Scientist: Which surface of the target, a PWWP domain-containing protein from Pancrustacea, does this nanobody cover? Here are the sequences.

Target: MTEGYKLGDLVWAKMKGFSPWPGRVSIPTPELKHPKKGMSVQCIYFFGTNNYAWIEEHNIKPYQEHKEQLIKSSKSAAFKEACNQIEDYIVHPEVR

Starting nanobody: EVQLVESGGGLVQAGGSLRLSCVASGITISGHPLAWYRQPPGNERDWVATIMGGATAYADSVKGRFTVSRDNAKNTLYLQMNSLEPEDTATYYCWDYLALIWGQGTLVTVSS

Predicted starting complex, target first:
Amino acid sequence: MTEGYKLGDLVWAKMKGFSPWPGRVSIPTPELKHPKKGMSVQCIYFFGTNNYAWIEEHNIKPYQEHKEQLIKSSKSAAFKEACNQIEDYIVHPEVR
Amino acid sequence: EVQLVESGGGLVQAGGSLRLSCVASGITISGHPLAWYRQPPGNERDWVATIMGGATAYADSVKGRFTVSRDNAKNTLYLQMNSLEPEDTATYYCWDYLALIWGQGTLVTVSS
């Protein structure tokens, strides 16, 4: 078993067409279907856009380990806002 | 029951335009990351466009020609397709990244 993510872990998550994006491993709302057994996905809360998505584990990287490179991966205002939010979250953590 | 239903496909000449719709029922898609994919005949599904919050992204082959949008009041995702080319011929599917459901597809045929 190579799954290394747990609830609350801070990550970079990759969706098609977007730079790697700051997020947090989360529990989906009760109304949503869970992934089929055997799928290697995590539910990720995306900072900045304030939404959830199921992301395949190979599209996820630990936040702090990769921050130096990935925090510079986009110049967009949306990306910078997302990065500001996760950095503020790290300093001022709140229960969701 | 939870469904995504695409519509708006059809036969169009190259250079023409179509607008696809994907209507959700049994679930509210407001706030969900949503995408359009397409499957050309005899090929795999290819990513076309994604909308996530206020942000959008497009495959290089459709940038500048296609526009993804949503109307949350109508629980509907749209794809405006302009300057269509024969290579755009495919069945178009909507996808919900949070509900993990596909629509049944709508066929677009672009003739030269």

Colleague: It covers a strand and two loops. The target's strand around Tyr52, Ala53 and Trp54 meets the binder's CDR1 and CDR3. The target's loop from Met15 to Phe18 lies mainly against CDR2 and framework Trp47, while its Leu32 and Pro35, in another loop, meet CDR3 leucines. Numbering is sequential along each chain, with no antibody scheme. All the structures and binding outcomes here come from computation, not measurement.

Scientist: Does Leu98→Ile, in CDR3, make the association less stable?

Colleague: Yes, it is predicted to be far less stable. The binder's Leu98 rests against the target's Leu32, Tyr52 and Ala53, and its backbone hydrogen-bonds to Trp54. With isoleucine, no reliable binding arrangement emerges. Branching right next to the backbone may spoil that fit.

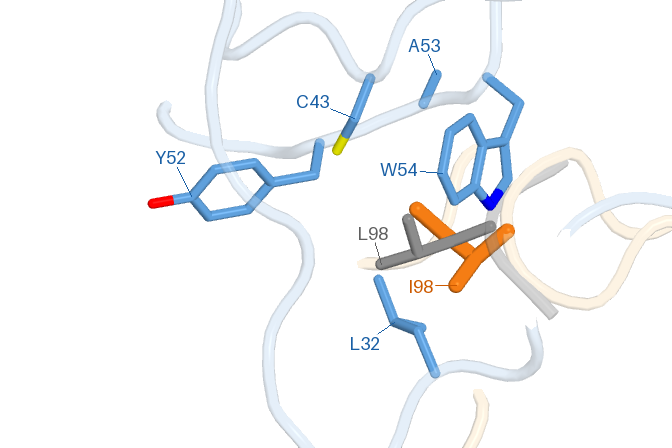
Leu98→Ile, with the old side chain gray, the new one orange, and target residues, including Leu32, Tyr52 and Trp54, blue. These views use one predicted model apiece and draw its polar contacts as dashes; the description keeps to bonds found in a majority of the models.

Scientist: Does His32→Phe, in CDR1, retain, exceed or fall short of the parent's binding, the parent being the best design so far?

Colleague: It falls far short in the prediction. The binder's His32 only grazes the target's Leu32, yet the phenylalanine mutant has no dependable placement. So light a contact doesn't explain the loss.

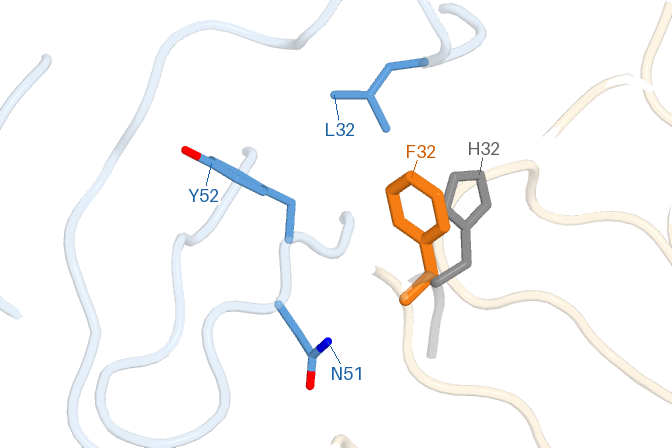
His32→Phe beside the target's Leu32, Asn51 and Tyr52.

Scientist: True or false: with Tyr97→Phe, in CDR3, the binder no longer binds as well as the parent.

Colleague: False; it is predicted to bind better, and this mutant becomes the parent. The residue keeps its contact with the target's Met15 and its backbone pairing with Trp54, and now reaches Lys16. The binder's Thr50 gains a hydrogen bond to the Lys16 backbone and Leu100 meets the target's Lys33, though Leu98 leaves Ala53. Dropping the hydroxyl plausibly suits the greasy surroundings of Met15.

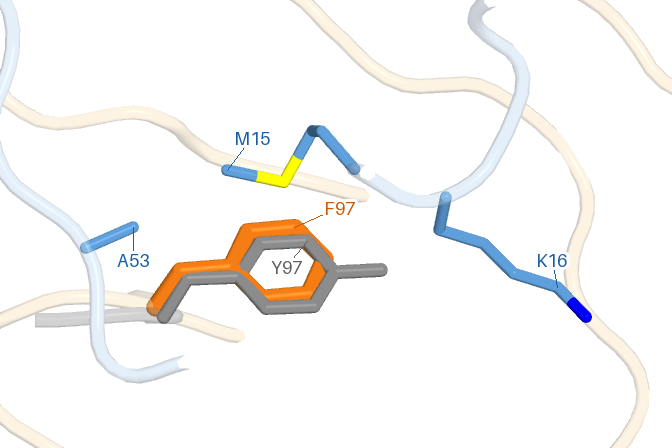
Tyr97→Phe with the target's Met15, Lys16 and Ala53.

Scientist: Does Ala57→Ser, in CDR2, destabilize the complex?

Colleague: No, computed stability is about the same, and the parent stays. Serine lies against the target's Gly17 and Phe18 as alanine does, adding a hydrogen bond to the Gly17 backbone, while the binder's Leu100 loses Lys33. The new bond may only repay the cost of taking a hydroxyl out of water.

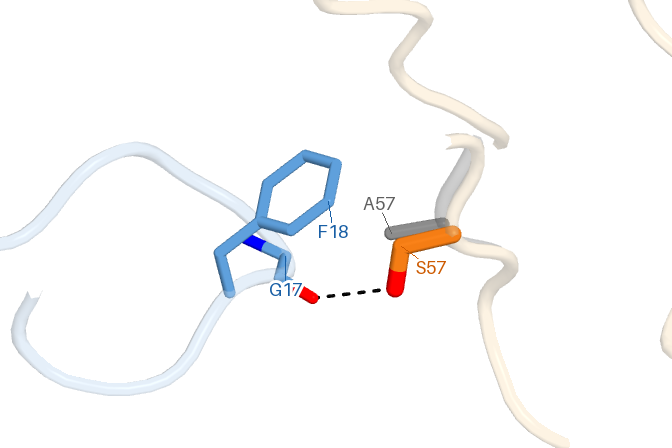
Ala57→Ser next to the target's Gly17 and Phe18.

Scientist: How does Ile27→Val/Ala99→Thr, in CDR1 and CDR3, compare with the parent?

Colleague: Its predicted binding falls well short. Both original residues brush the target's Leu32, Ala99 also brushing Lys33, and neither replacement holds a lasting contact. The binder's Pro33, Met52 and Leu100 also lose the target's Tyr52, Phe46 and Lys33, respectively. The disturbance spreads, but neither swap can be singled out.

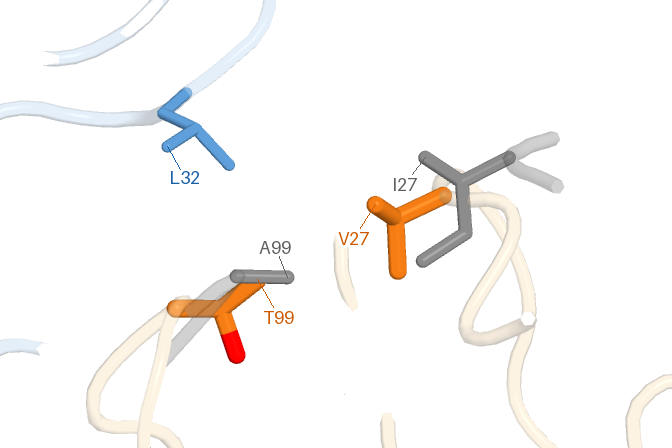
Ile27→Val/Ala99→Thr near the target's Leu32.

Scientist: True or false: Leu100→His, in CDR3, weakens binding.

Colleague: True, and the predicted loss is large. The binder's leucine spans the target's Lys33, His34, Pro35 and Trp54, whereas histidine keeps only Pro35 and Trp54. A flat, polar ring probably fills this largely nonpolar patch less well.

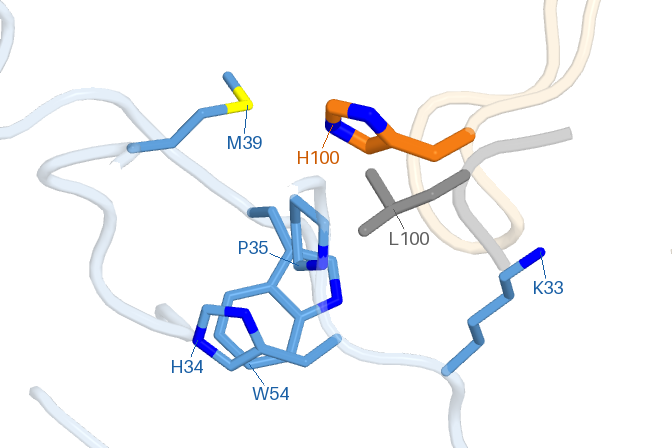
Leu100→His with the target's Lys33, His34, Pro35 and Trp54.

Scientist: Does Leu98→Ile make the association less stable now that the parent carries Phe97?

Colleague: Yes, far less stable in the model. Here the binder's Leu98 touches the target's Leu32 and Tyr52 and keeps its backbone bond to Trp54, but isoleucine again leaves the placement uncertain. Since the two side chains are isomers, shape seems to matter beyond greasiness.

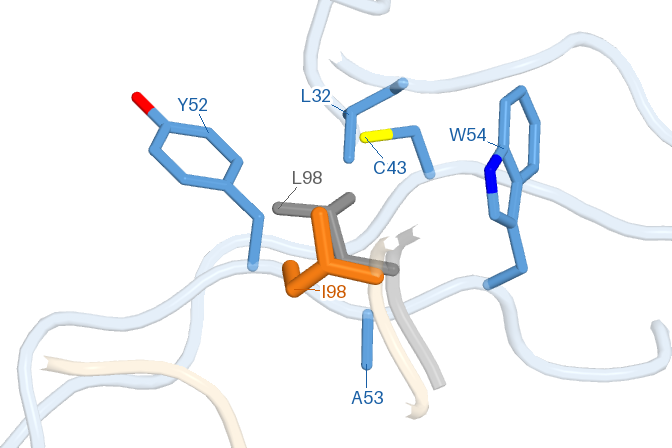
Leu98→Ile amid the target's Leu32, Tyr52, Ala53 and Trp54.

Scientist: Does Ala57→Gly/Leu100→Gly match, exceed or fall short of the parent?

Colleague: It is expected to bind far more weakly. The binder's Gly57 only skims the target's Gly17 and Phe18, and Gly100 has no persistent contact where leucine covers Lys33 through Pro35 and Trp54. Glycine removes packing surface and loosens the backbone; either swap could contribute.

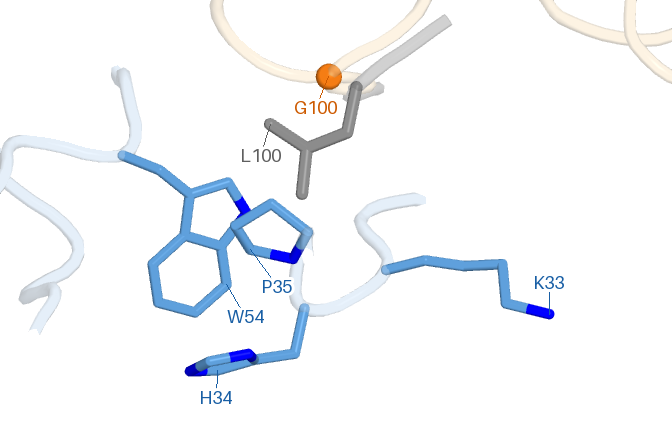
Leu100→Gly by the target's Lys33, His34, Pro35 and Trp54.

Scientist: True or false: with Pro33→Trp, in CDR1, the binder holds the target less well.

Colleague: True, much less well by prediction. Proline sits against the target's Met15, Asn51 and Tyr52; tryptophan touches Met15, Ala53 and Ile55. The binder's Gly31 gains backbone pairing with Tyr52, and Phe97 and Leu98 reach Ala53, but Thr50 loses its bond to Lys16. The bulky ring may force a poorer overall fit despite the added contacts.

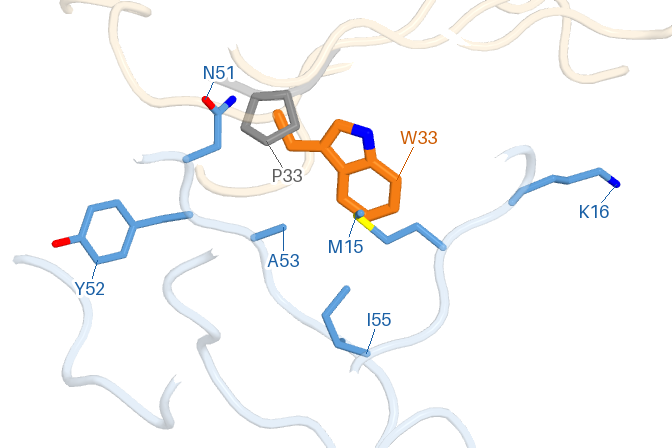
Pro33→Trp with the target's Met15, Asn51, Tyr52, Ala53 and Ile55.

Scientist: Does Gly31→Ser/Thr50→Asn, in CDR1 and CDR2, make the association less stable?

Colleague: No, it is predicted to be more stable, and both swaps enter the parent. The binder's Gly31 has a backbone hydrogen bond to the target's Asn51, whereas Ser31 pairs backbone to backbone with Tyr52. Asn50, like threonine, bonds to the Lys16 backbone and touches Phe18. The binder's Pro33 gains Ala53, while its Met52 loses Met15. Closer pairing with the strand may help, but the credit can't be divided between the swaps.

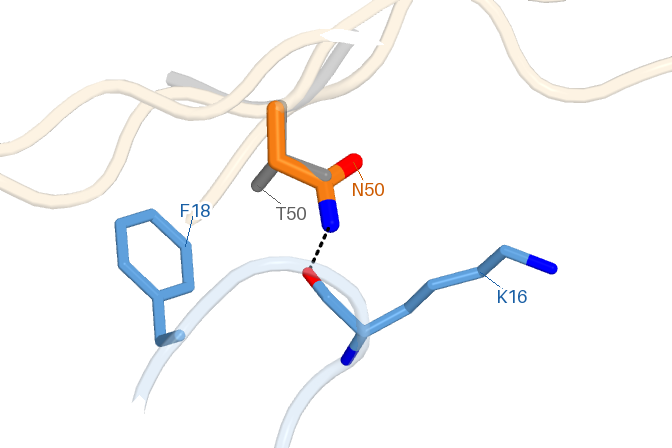
Thr50→Asn beside the target's Lys16 and Phe18.

Scientist: Where does Leu100→Met stand against the new parent?

Colleague: It retains about the same computed binding, so leucine stays. Methionine covers the same target residues, Lys33, His34, Pro35 and Trp54. A flexible, nonpolar side chain of similar size appears to be enough.

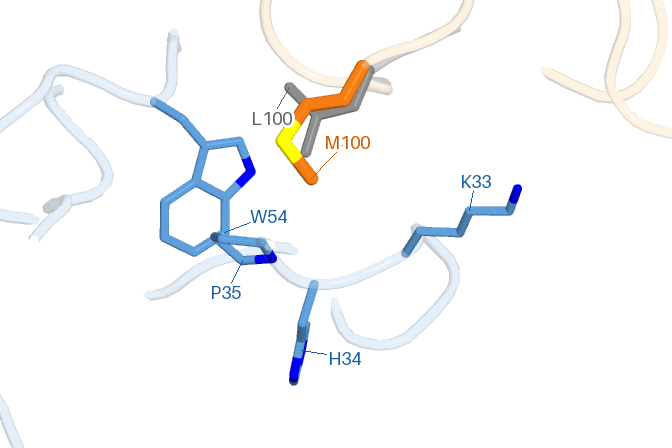
Leu100→Met against the target's Lys33, His34, Pro35 and Trp54.

Scientist: True or false: Phe97→Asp leaves the binder worse off than the parent.

Colleague: True; predicted binding drops sharply. Phenylalanine touches the target's Met15 and pairs with the Trp54 backbone. The mutant docks differently, with Asp97 forming a salt bridge to the target's Arg24 and hydrogen bonds to Ser26 and the Ile27 backbone. A charge is probably unwelcome beside Met15, and the new polar contacts don't compensate.

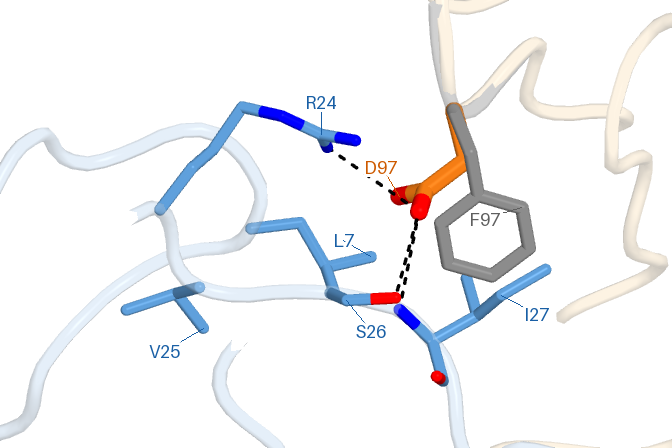
Phe97→Asp, with the old binder laid onto the new pose near the target's Arg24, Ser26 and Ile27.

Scientist: Does His32→Thr make the complex less stable?

Colleague: Yes, the modelled complex is far less stable. Histidine lightly touches the target's Leu32, Asn51 and Tyr52, and threonine only the latter two. The binder's Ser30 gains a backbone hydrogen bond to Asn51, but its Pro33, Ala99 and Leu100 lose the target's Tyr52, Leu32 and Lys33, respectively. Histidine may be holding its neighbors in position.

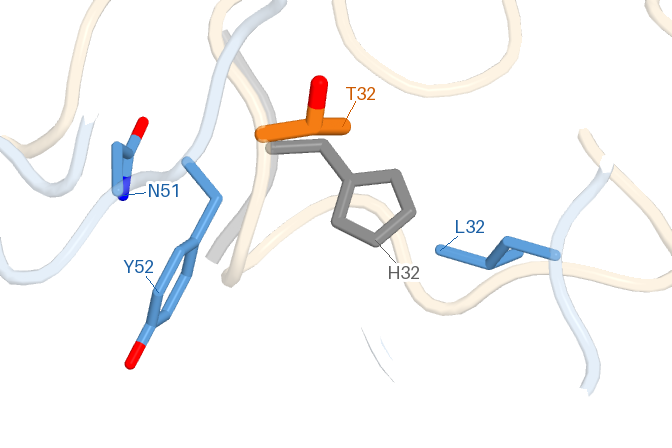
His32→Thr near the target's Leu32, Asn51 and Tyr52.

Scientist: And does His32→Val retain, exceed or fall short of the parent's binding?

Colleague: It falls far short, according to the prediction. Valine grazes the target's Asn51 and Tyr52, with the same gain and losses elsewhere as threonine. Aromatic, small polar and small nonpolar replacements all fare badly, suggesting that histidine's particular shape and polarity support the loops.

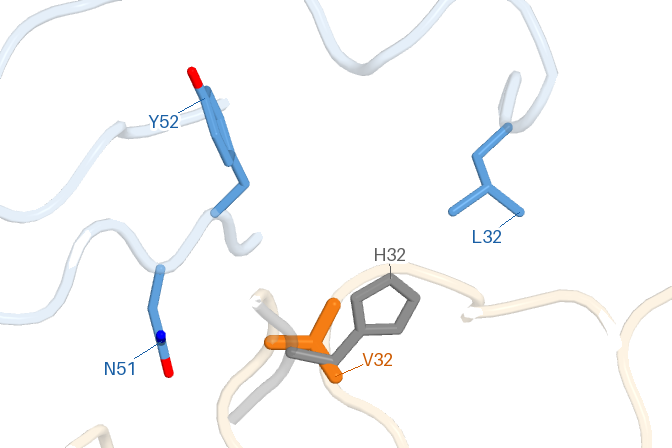
His32→Val near the target's Leu32, Asn51 and Tyr52.

Scientist: True or false: with Leu100→Pro, binding no longer matches the parent's.

Colleague: True, it is computed to be much weaker. Leucine's cover of the target's Lys33 through Pro35 and Trp54 gives way to no trustworthy arrangement at all. Proline has less reach and restricts the backbone, which may distort CDR3.

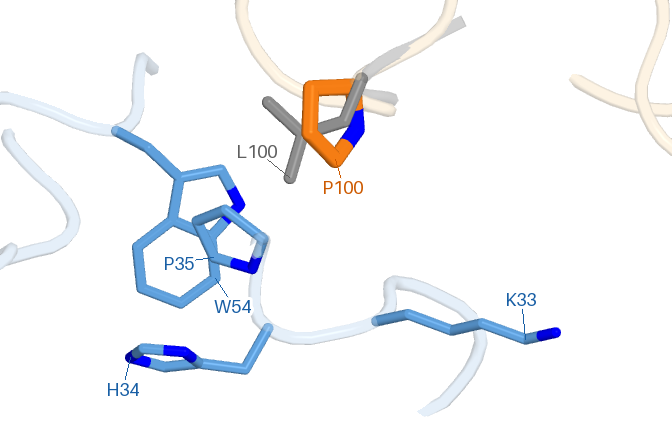
Leu100→Pro with the target's Lys33, His34, Pro35 and Trp54.

Scientist: Does Phe97→Leu/Leu98→Ile destabilize the association?

Colleague: Yes, predicted stability falls steeply. In the parent these residues touch the target's Met15, Leu32 and Tyr52, and both hydrogen-bond to Trp54 through their backbones. The mutant has no convincing placement. Ile98 alone has that effect in earlier parents, so this says little about Leu97.

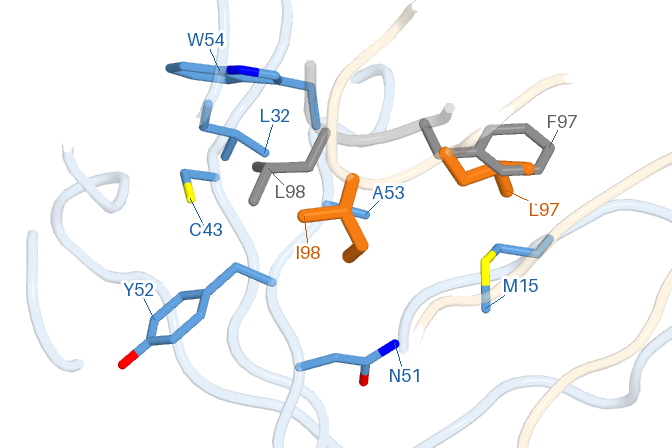
Phe97→Leu/Leu98→Ile among the target's Met15, Leu32, Tyr52 and Trp54.

Scientist: Does Pro33→Thr keep, exceed or fall short of the parent's binding?

Colleague: It exceeds it in the prediction and becomes the parent. Proline only nestles against the target's Met15, Asn51, Tyr52 and Ala53. Threonine keeps Met15 and Ala53, hydrogen-bonds to Asn51, and bonds to the Tyr52 backbone through both its own backbone and its side chain. The binder's Ser31, His32 and Phe97 settle against the target's Tyr52, Leu32 and Ala53, respectively, though Ala99 leaves Leu32. Threonine offers a backbone NH and a hydroxyl that proline lacks, without tryptophan's bulk, which likely suits the strand's edge.

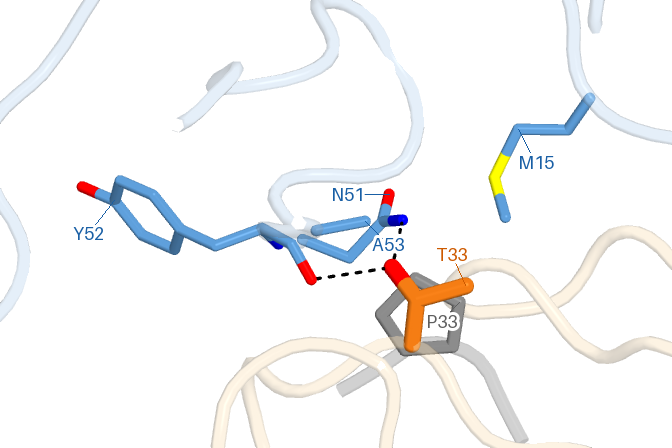
Pro33→Thr with the target's Met15, Asn51, Tyr52 and Ala53.

Scientist: True or false: Ser31→Arg/Phe97→Leu binds less well than that parent.

Colleague: False; it is expected to bind about as well, and the parent stands. Arg31 keeps serine's backbone pairing and contact with the target's Tyr52. Leu97 loses Met15 but holds Ala53 and the Trp54 backbone, while the binder's Leu98 gains Ala53. The preserved backbone bonds may explain the tolerance, though the swaps could offset each other.

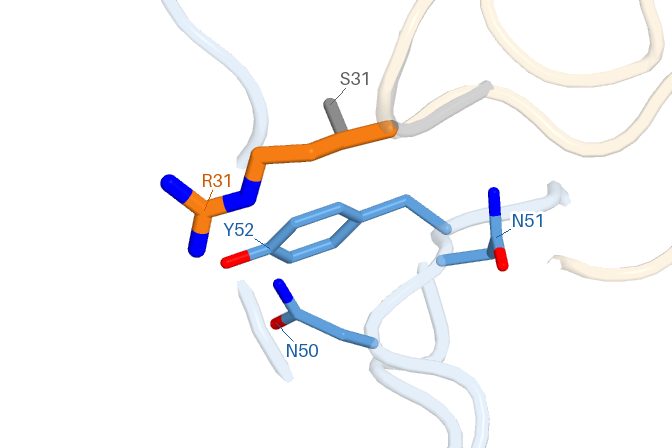
Ser31→Arg beside the target's Asn50, Asn51 and Tyr52.

Scientist: Does Ile27→Leu make the association less stable?

Colleague: No, predicted stability is about the same, and isoleucine stays. Either side chain just brushes the target's Leu32, so branching seems to matter little at this edge.

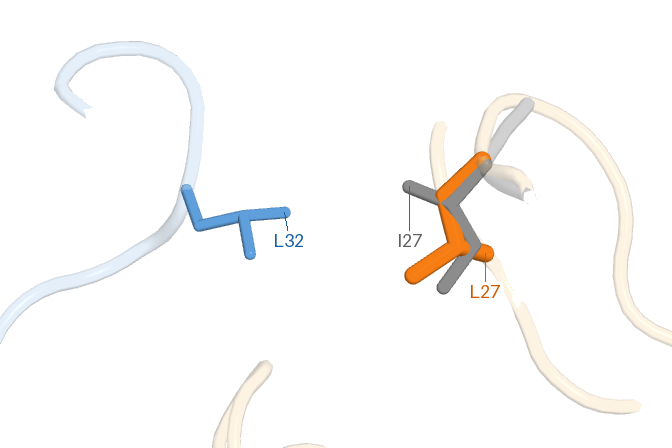
Ile27→Leu near the target's Leu32.

Scientist: Which design comes out best overall?

Colleague: The one carrying Gly31→Ser/Pro33→Thr/Thr50→Asn/Tyr97→Phe. It is predicted to bind far better than the starting nanobody, with a confidently modelled interface.

Final nanobody: EVQLVESGGGLVQAGGSLRLSCVASGITISSHTLAWYRQPPGNERDWVANIMGGATAYADSVKGRFTVSRDNAKNTLYLQMNSLEPEDTATYYCWDFLALIWGQGTLVTVSS

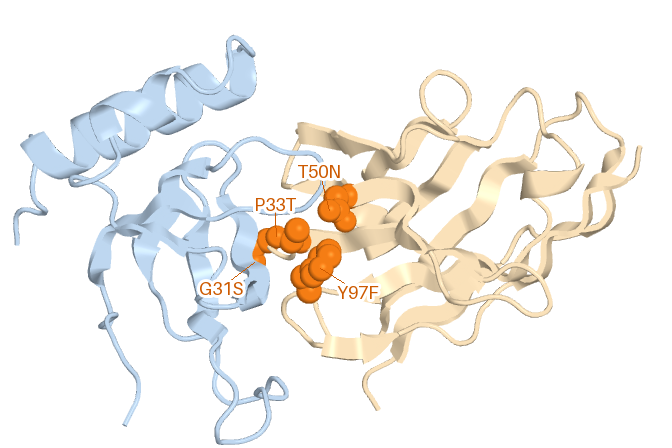
The whole final complex, with the target pale blue, the binder pale orange, and side chains that differ from the start as orange spheres.

Scientist: So what does this target want from a binder?

Colleague: The predictions favor backbone pairing along its strand, surrounded by nonpolar packing. The binder's Ser31 and Thr33 pair with the target's Tyr52, and Phe97 and Leu98 bond to Trp54. Position 33 does best with a small hydrogen-bonding side chain, 97 with a nonpolar one such as phenylalanine, 98 with leucine, and 100 with leucine or methionine over the target's Pro35 and Trp54. Histidine is favored at 32 despite its modest contacts.

Across the interface, the binder's Asn50 bonds to the target's Lys16 backbone, Trp47 covers Lys16 and Gly17, and a small alanine or serine at 57 lies on Gly17 and Phe18. The binder's Met52, never varied, sits among the target's Met15, Phe18, Trp21 and Phe46.

The predictions argue against tryptophan at binder position 33, aspartate at 97, isoleucine at 98, histidine or proline at 100, and stripping 57 and 100 to glycine together.